# Tuning an antibody Fv against an alphaproteobacterial ferredoxin

The starting design was an antibody Fv that sat across a strand, a helix and the neighbouring loops of a ferredoxin from Alphaproteobacteria. Nothing here was measured: the structures were predictions, and every shift in binding was computed from them. HC and LC mark the binder's heavy and light chains, numbered sequentially rather than by an antibody scheme.

Target: MIEPFRRHIFVCTNKRDGRPACEDHGAKDALARMKEAVNALPPAEREGVRVSAAGCLGRCAQGPVAVAYPAGEWISYESAEELTRFAMDAIKPD

Starting design: VH: QITLKESGPTLVKPTQTLTLTCSFSGFSLDTPGMRVGWIRQPPGKALEWLALISWYDGKSHTTSLKTRLTISKDTSKNQVVLTMTNMDPVDTATYYCARMNNGGQPIINGLDIWGQGTTVTVSS VL: ELVLTQPPSVSAAPGQKVTISCSGSSSKFGKYLISWYQQLPGTAPKLLIYDNDERPSGIPDRFSGSKSGTSATLGITGLQTGDEADYYCGTWDKPLRAYVFGGGTELTVL

The predicted pose of the binder on its target:
């Protein structure tokens, strides 16, 4: 039996043609910094939490975006700090 | 329904500090992606964005007025407060608060709900 | 700093089509998400278009938006006298963490 994750956060790291590389580095850097914060949590708080990089999530025009499941909550974030706060709120216990 | 309403003094003397409160209902500023901002409009002139505060307490201010503006929130009261120091007659305007929800379904990257505005006159 | 430039005024007859332009000062304008706001006389602005071409619920499809190169356009078909208003474009400038409005366009329906 495959157990679903308690929380699964997808962060879009898709690249759009014709843009400077800084936007790509921004999403990848934001993801890396958010992963560091999640990994620093006590093991009990991390249990069942998965963070994944994703390609196009169907909302590239609104990028950079992330979504948290099972709630299905989306965000168009503007900084690594905002993404990290989104992740911390999403993984809070029920 | 979602509403925002501005309140505060309608007349302020030069050099005084203006404090405006945005009271809102129908949404929470604790909701991920939610933001509330302040915009002003001098009589007969264009809209000018002033400041914005986010759900995680991120703040931004228009560069030209940065040293005069403070924005804060009390999420438990559904309020956002703007303080503007050293008021001058050129600051006479209608002041609006408005929300921007970068975390909804759909995500709306725009100021989707506005208050009715409050007119502030700066005069001796 | 991004500057959004709009014509000061436009006019057209009832039933006709009008367009209002919004030109950006940045070569990166293609990455901005443009919103359009209608401000009827004596009222607060109302969001008409977001994310370049999306309509909020309740906005009729005779209002449309588009963006190309360094310019965005609000289109209004089937003009009505009730459309007389000031129209503003706006966008969030992510690098500067600032919201920017255009100077506004006064629409007159003759």
């Amino acid at each position: 039996m495959i157990e679903p994750f308690r929380r699964h956060i997808f962060v879009c790291t898709n690249k759009r043609d014709g843009r400077p590389a800084c936007e790509d580095h921004g999403a990848k850097d934001a993801l890396a910094r958010m992963k560091e914060a999640v990994n620093a949590l006590p093991p009990a708080e991390r249990e069942g939490v998965r963070v994944s990089a994703a390609g196009c999530l169907g909302r590239c025009a609104q990028g950079p975006v992330a979504v948290a499941y099972p709630a299905g909550e989306w965000i168009s974030y503007e900084s690594a700090e905002e993404l990290t706060r989104f992740a911390m709120d999403a993984i809070k216990p029920d | 329904q979602i509403t925002l309403k501005e309140s505060g003094p309608t007349l302020v003397k030069p050099t005084q500090t203006l404090t405006l409160t945005c009271s809102f209902s129908g949404f929470s500023l604790d909701t991920p992606g939610m933001r509330v901002g302040w915009i002003r409009q001098p009589p007969g002139k264009a809209l000018e964005w002033l400041a914005l505060i986010s759900w995680y307490d991120g703040k931004s201010h228009t560069t030209s007025l940065k040293t005069r503006l403070t924005i804060s929130k009390d999420t438990s009261k559904n309020q956002v407060v703007l303080t503007m120091t050293n008021m001058d007659p050129v600051d006479t305007a209608t002041y609006y608060c408005a929300r921007m929800n970068n975390g909804g379904q759909p995500i709306i990257n725009g100021l989707d709900i506005w208050g009715q505005g409050t007119t502030v006159t700066v005069s001796s | 700093e991004l500057v959004l430039t709009q014509p000061p005024s436009v006019s057209a007859a009832p039933g006709q089509k009008v367009t209002i332009s919004c030109s950006g000062s940045s070569s990166k304008f293609g990455k901005y998400l443009i919103s359009w706001y209608q401000q009827l006389p004596g009222t607060a602005p109302k969001l008409l278009i977001y994310d370049n071409d999306e309509r909020p619920s309740g906005i009729p499809d005779r209002f449309s938006g588009s963006k190309s190169g360094t310019s965005a356009t609000l289109g209004i078909t089937g003009l009505q006298t009730g459309d007389e208003a000031d129209y503003y474009c706006g966008t969030w400038d992510k690098p500067l963490r600032a919201y920017v409005f255009g100077g506004g366009t006064e629409l007159t329906v003759l």

On the helix side, HC W55 lay against target I75, E82, R85 and F86, flanked by HC P32 and Y56, while HC R35 formed a salt bridge with target E82. CDR-H3 ran along the target's W74–S76 strand. The LC covered the target loop from A61 to P64 and reached target R19 and E78. Each candidate was built on and compared with the baseline, meaning the best design up to that point.

## CDR-H3 and the CDR1 loops

For the HC I107F/N109S variant, binding was expected to be on par with the baseline's. HC I107 had nestled against target Q62, W74, I75 and S76, with a backbone hydrogen bond to Q62. Phenylalanine lost that bond and the S76 contact but kept the rest. HC N109 had only grazed the target, so serine's lack of a steady contact probably cost little.

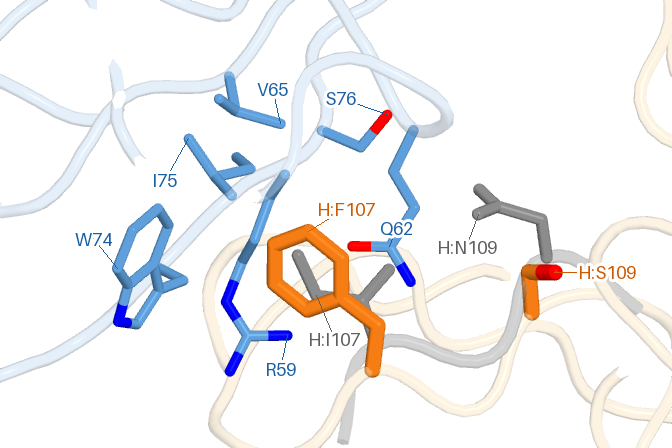
HC I107F/N109S near target Q62 and W74–S76, with old side chains in gray, new ones in orange and target residues in blue. These views use one predicted model apiece and draw its polar contacts as dashes; a bond that most other predictions lack is treated as absent in the text.

With HC R35N/N109H, predicted binding was greatly diminished. The Fv could no longer be placed reliably, leaving no new contacts to read. A short, neutral asparagine cannot reproduce the salt bridge from HC R35 to target E82, which was a plausible cause, though this pair did not separate the two changes.

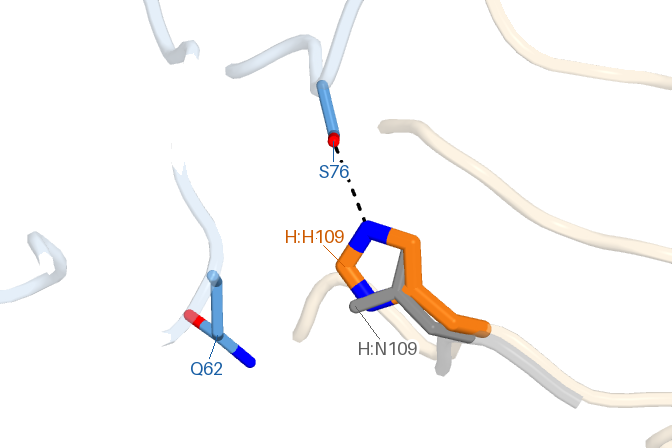
HC N109H beside target Q62 and S76.

The model suggested that LC K31R did not affect recognition of the target. Lysine had brushed target R16, D17 and R19, whereas arginine donated a hydrogen bond to the backbone of target G18. A bond at the rim competes with water, which may explain why it earned nothing.

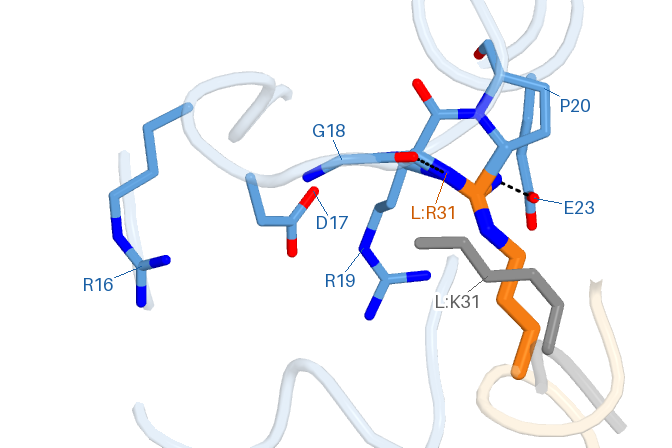
LC K31R beside target R16–P20 and E23.

Once HC N102S was introduced, binding was expected to stay level with the baseline. Serine gave up asparagine's packing against target S76, but the hydrogen bond between the two backbones survived. Such a bond needs no particular side chain, provided the loop holds its shape.

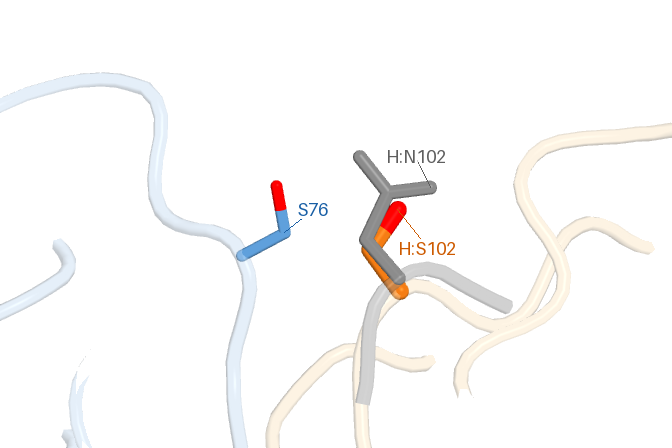
HC N102S next to target S76.

Under HC I107L, the computed affinity barely moved. Leucine kept the backbone bond to target Q62 and the packing against target Q62, I75 and S76, while letting go of W74. One aliphatic shape apparently served as well as the other.

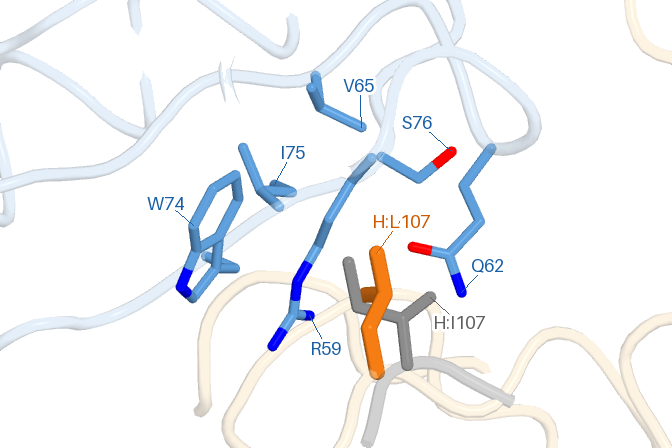
HC I107L among target Q62, W74, I75 and S76.

For HC I107T, predicted binding was about equal to the baseline's. The smaller, more polar threonine leaned only on target W74 and lost the backbone bond to target Q62. That so much contact could go suggested this position contributed less than its many neighbours implied.

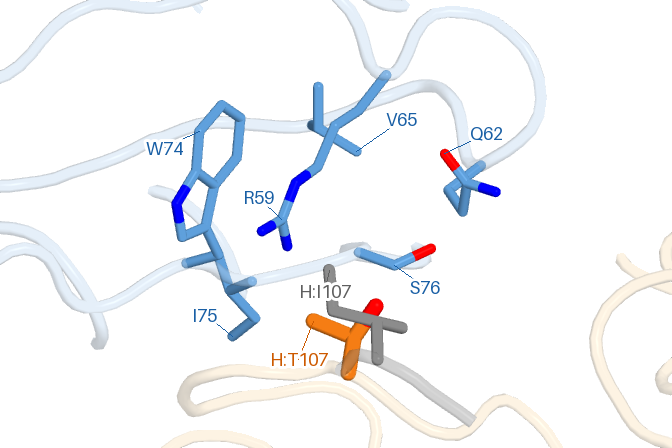
HC I107T with target Q62, V65 and W74–S76.

The HC G103E candidate had sharply diminished binding in the model. Glycine had sat just within reach of target W74 and I75, and the variant yielded no trustworthy placement. Glutamate may have crowded the strand, been repelled by nearby target E82, or disfavoured a backbone shape that glycine allowed.

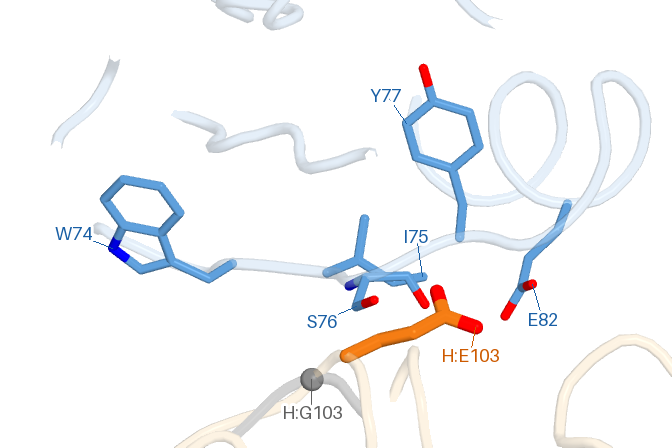
HC G103E laid onto the baseline's pose, near target W74–Y77 and E82.

## The contacts on either side of the strand

The model suggested that LC K94E severely hindered recognition. Lysine had hydrogen-bonded to the backbone of target G63 and rested against target P64; with glutamate, the binding mode became uncertain. A carboxylate cannot donate to a backbone carbonyl, and its charge probably sat badly near target E78.

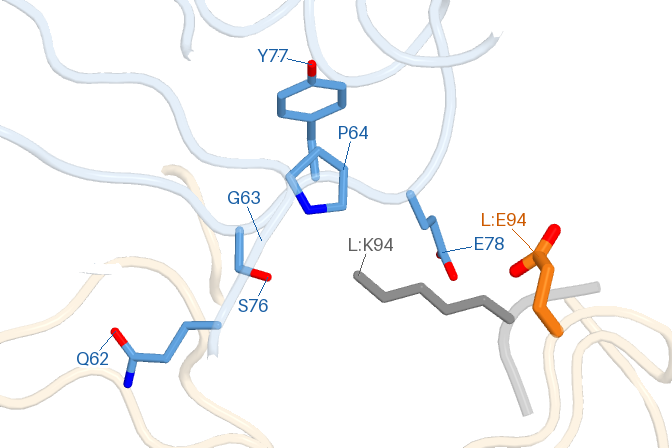
LC K94E laid onto the baseline's pose, near target G63, P64, S76 and E78.

With HC P32V/W55L in place, binding was expected to fall far below the baseline. Both original residues had touched target F86, and HC W55 had also covered target I75, E82 and R85 while hydrogen-bonding to E82. No dependable complex emerged for the variant. Leucine lacks both the broad face and the NH donor of tryptophan, but losing proline's rigidity could also have mattered.

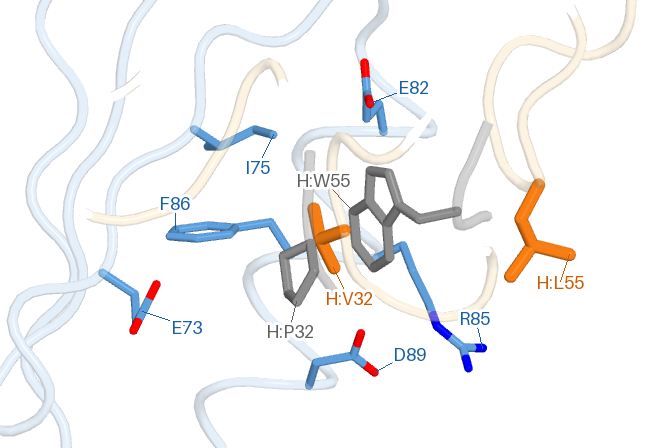
HC P32V/W55L facing target I75, E82, R85 and F86.

Under HC I107V, predicted affinity held steady. Valine kept the backbone bond to target Q62 and contact with Q62 and W74, but no longer packed against target I75 or S76. The position again looked permissive, and the starting design remained the baseline.

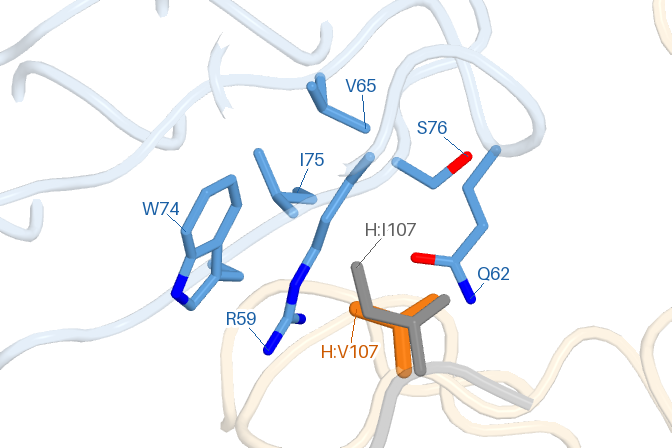
HC I107V near target Q62 and W74–S76.

## Around the target's acidic patch

For HC Y56F, binding was expected to be stronger than the baseline's. Removing the hydroxyl cost a hydrogen bond to target S79, but the ring stayed against target E81, E82 and R85 and now also met E78. The added packing may have outweighed the bond in this setting, although the contacts did not settle the reason. The change was carried forward.

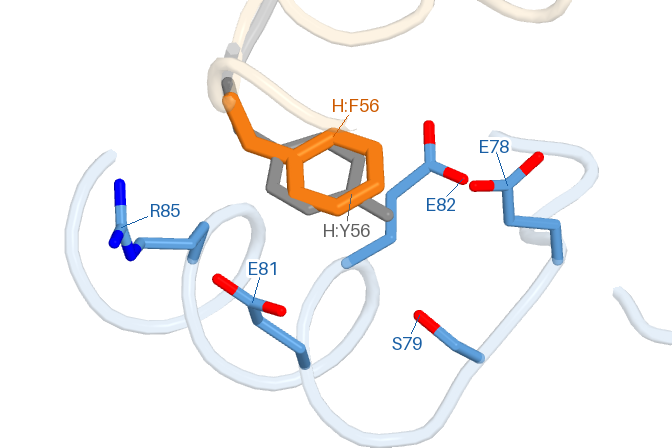
HC Y56F against target E78, S79, E81, E82 and R85.

With LC W92R, modelled binding was enhanced. Tryptophan had hardly reached target E78, whereas arginine formed a salt bridge with it. A long, positive side chain suited this acidic surface, apparently enough to offset the loss of the hydrogen bond from LC K94 to the target G63 backbone. The baseline now carried HC Y56F and LC W92R.

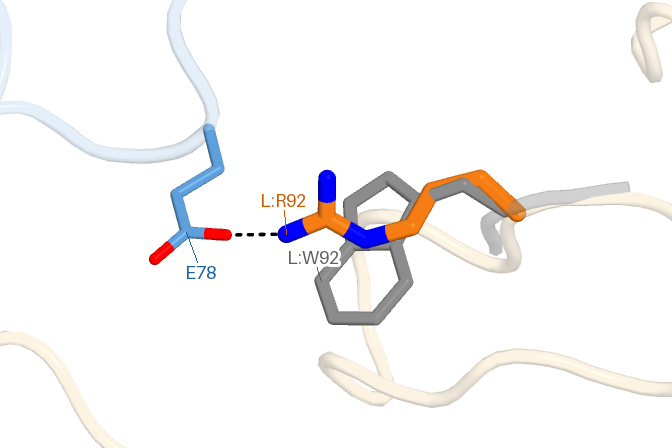
LC W92R beside target E78.

The model indicated that HC R35D badly hindered recognition. In this baseline, HC R35 formed salt bridges with both target E78 and E82. Aspartate left the Fv without a convincing placement, presumably because it removed those bridges and pointed a negative charge toward the glutamates.

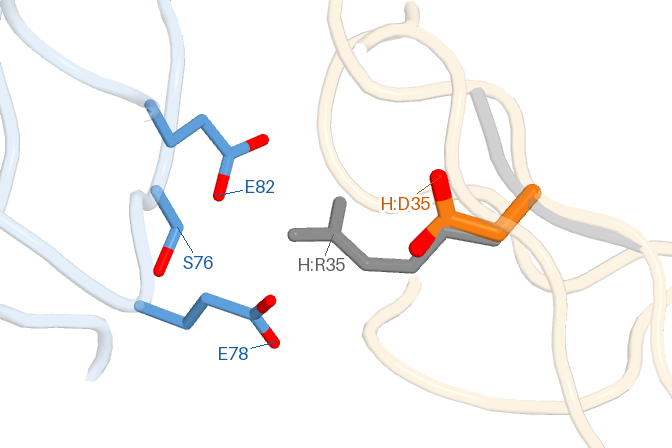
HC R35D laid onto the baseline's pose, near target S76, E78 and E82.

Once HC N102L/LC K94S was introduced, binding was expected to decrease relative to the baseline. Leucine preserved the backbone pairing with target S76. LC K94, which by now also hydrogen-bonded to target S76, gave way to a serine with no lasting contact. The lost lysine seemed the likelier cause, though neither change was tried alone.

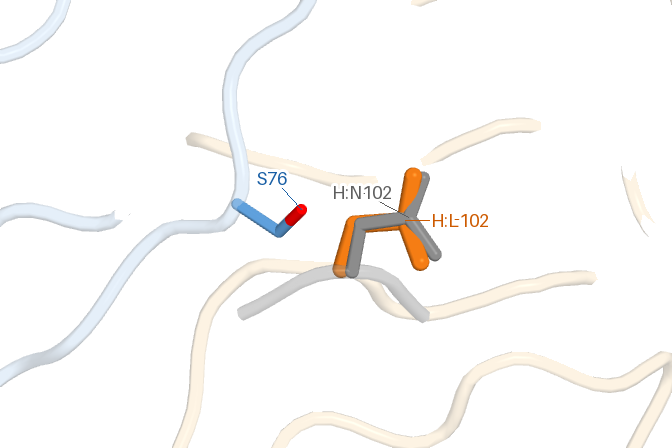
HC N102L next to target S76.

Under HC R35H, computed affinity moved steeply downward. Histidine only skimmed target E78 and E82, where arginine had bridged them. Elsewhere, HC Q105 gained a hydrogen bond to target R59 and LC K94 settled against target E78, while HC I107 came off target W74. Being shorter and mostly neutral, histidine probably lacked both the reach and the charge this site needed.

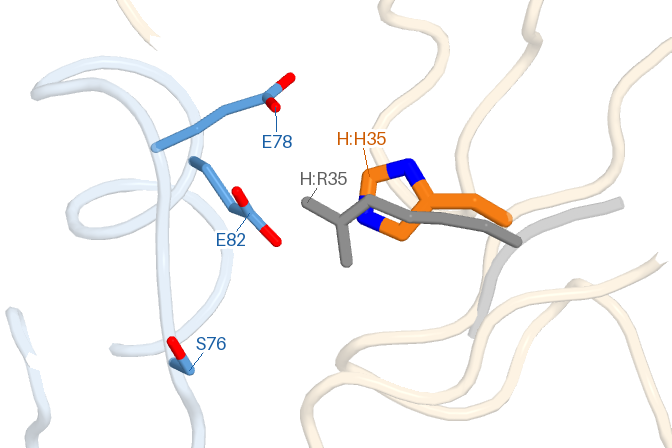
HC R35H facing target S76, E78 and E82.

For HC F56Y/N109H, binding was predicted to be stronger than the baseline's. The restored tyrosine kept the ring's packing and hydrogen-bonded to target E78 and S79. Where HC N109 had scarcely met target Q62 and S76, the larger histidine lay against Q62 and hydrogen-bonded to S76. Both changes added contacts, so neither could take sole credit, and both were kept. The result also pointed to HC R35N as the likely problem in the earlier pair containing HC N109H.

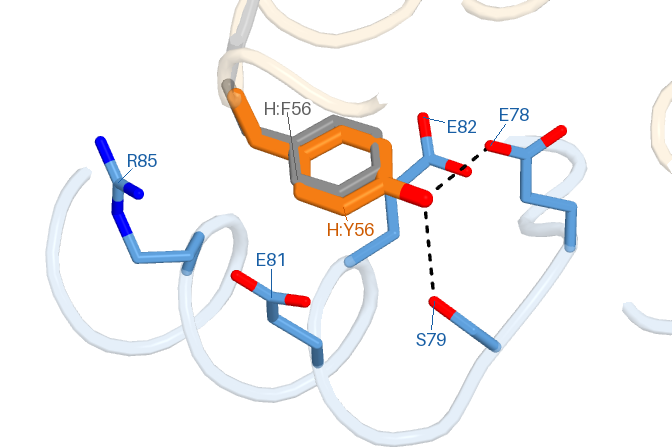
HC F56Y against target E78, S79, E81, E82 and R85.

## Around target Q62

The model suggested that HC I107L, on this new baseline, left recognition essentially unchanged. Leucine added packing against target I75 but lost the backbone bond to target Q62. LC K94 regained its bond to the target G63 backbone, while LC R97 lost its salt bridge with target E78. These trades appeared to cancel, and isoleucine stayed.

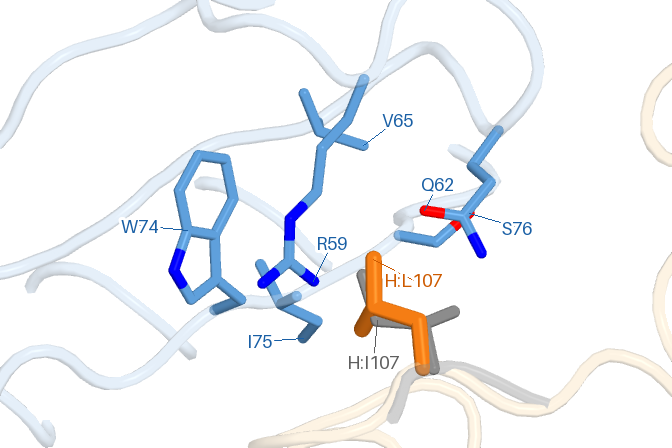
HC I107L with target R59, Q62, V65 and W74–S76.

With HC I107F/LC L33R in place, binding was expected to drop below the baseline. Phenylalanine spread onto target R59, V65 and I75 but lost the backbone bond to target Q62. Arginine kept leucine's contact with target Q62 and bonded to the backbones of target A61 and G63. HC R35, HC N102 and LC R92 gained some packing too, but HC Y56 lost its hydrogen bonds to target E78 and S79 and its packing against E78. The bulkier pair may have shifted the Fv at the expense of better contacts, and it was not kept.

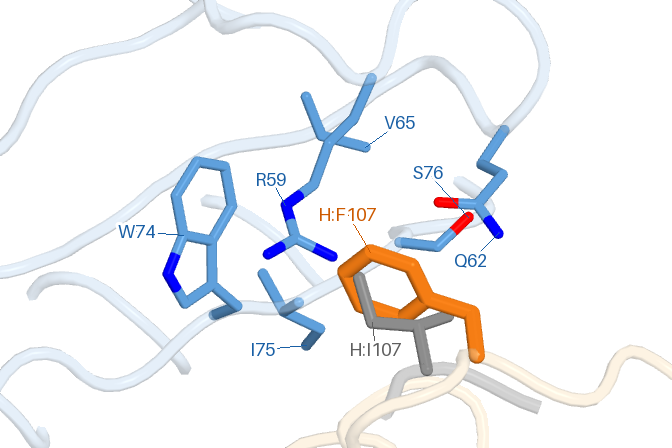
HC I107F among target R59, Q62, V65 and W74–S76.

## The whole interface

The best design differed from the start by HC N109H and LC W92R, with HC position 56 back at tyrosine. Its predicted binding was far better than the starting design's, and its interface was modelled with moderate confidence.

Final design: VH: QITLKESGPTLVKPTQTLTLTCSFSGFSLDTPGMRVGWIRQPPGKALEWLALISWYDGKSHTTSLKTRLTISKDTSKNQVVLTMTNMDPVDTATYYCARMNNGGQPIIHGLDIWGQGTTVTVSS VL: ELVLTQPPSVSAAPGQKVTISCSGSSSKFGKYLISWYQQLPGTAPKLLIYDNDERPSGIPDRFSGSKSGTSATLGITGLQTGDEADYYCGTRDKPLRAYVFGGGTELTVL

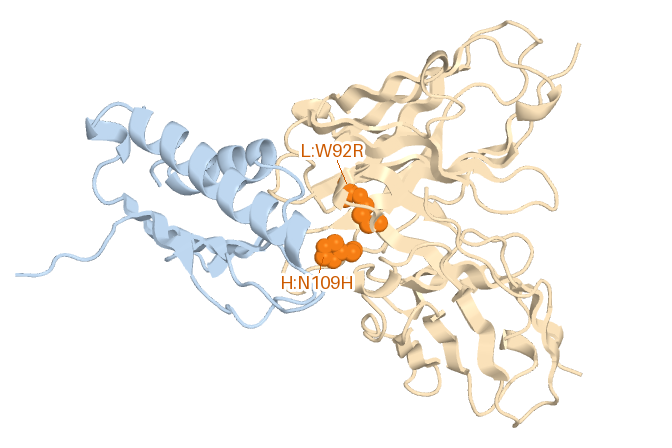
The final complex, with the target in pale blue, the binder in pale orange, and HC N109H and LC W92R as orange spheres.

Above all, the predictions favored long, positive side chains facing the target's acidic patch: HC R35 bridging target E78 and E82, LC R92 and R97 converging on target E78, and LC K94 donating a hydrogen bond to nearby target S76. Against the helix they favored aromatic rings, with HC W55 beside P32 and tyrosine or phenylalanine at HC 56, where the hydroxyl's value remained unresolved.

Along the strand, the favored design kept glycine at HC 103, backbone pairing at HC 102, and a histidine at HC 109 that reached target Q62 and S76. HC 107 accepted several uncharged side chains without any predicted gain. The things to avoid were acidic residues at HC 35, HC 103 or LC 94, shorter neutral replacements for HC R35, and replacing HC P32 and W55 together. Adding bulk at both HC 107 and LC 33 was also disfavored, despite the extra contacts it made.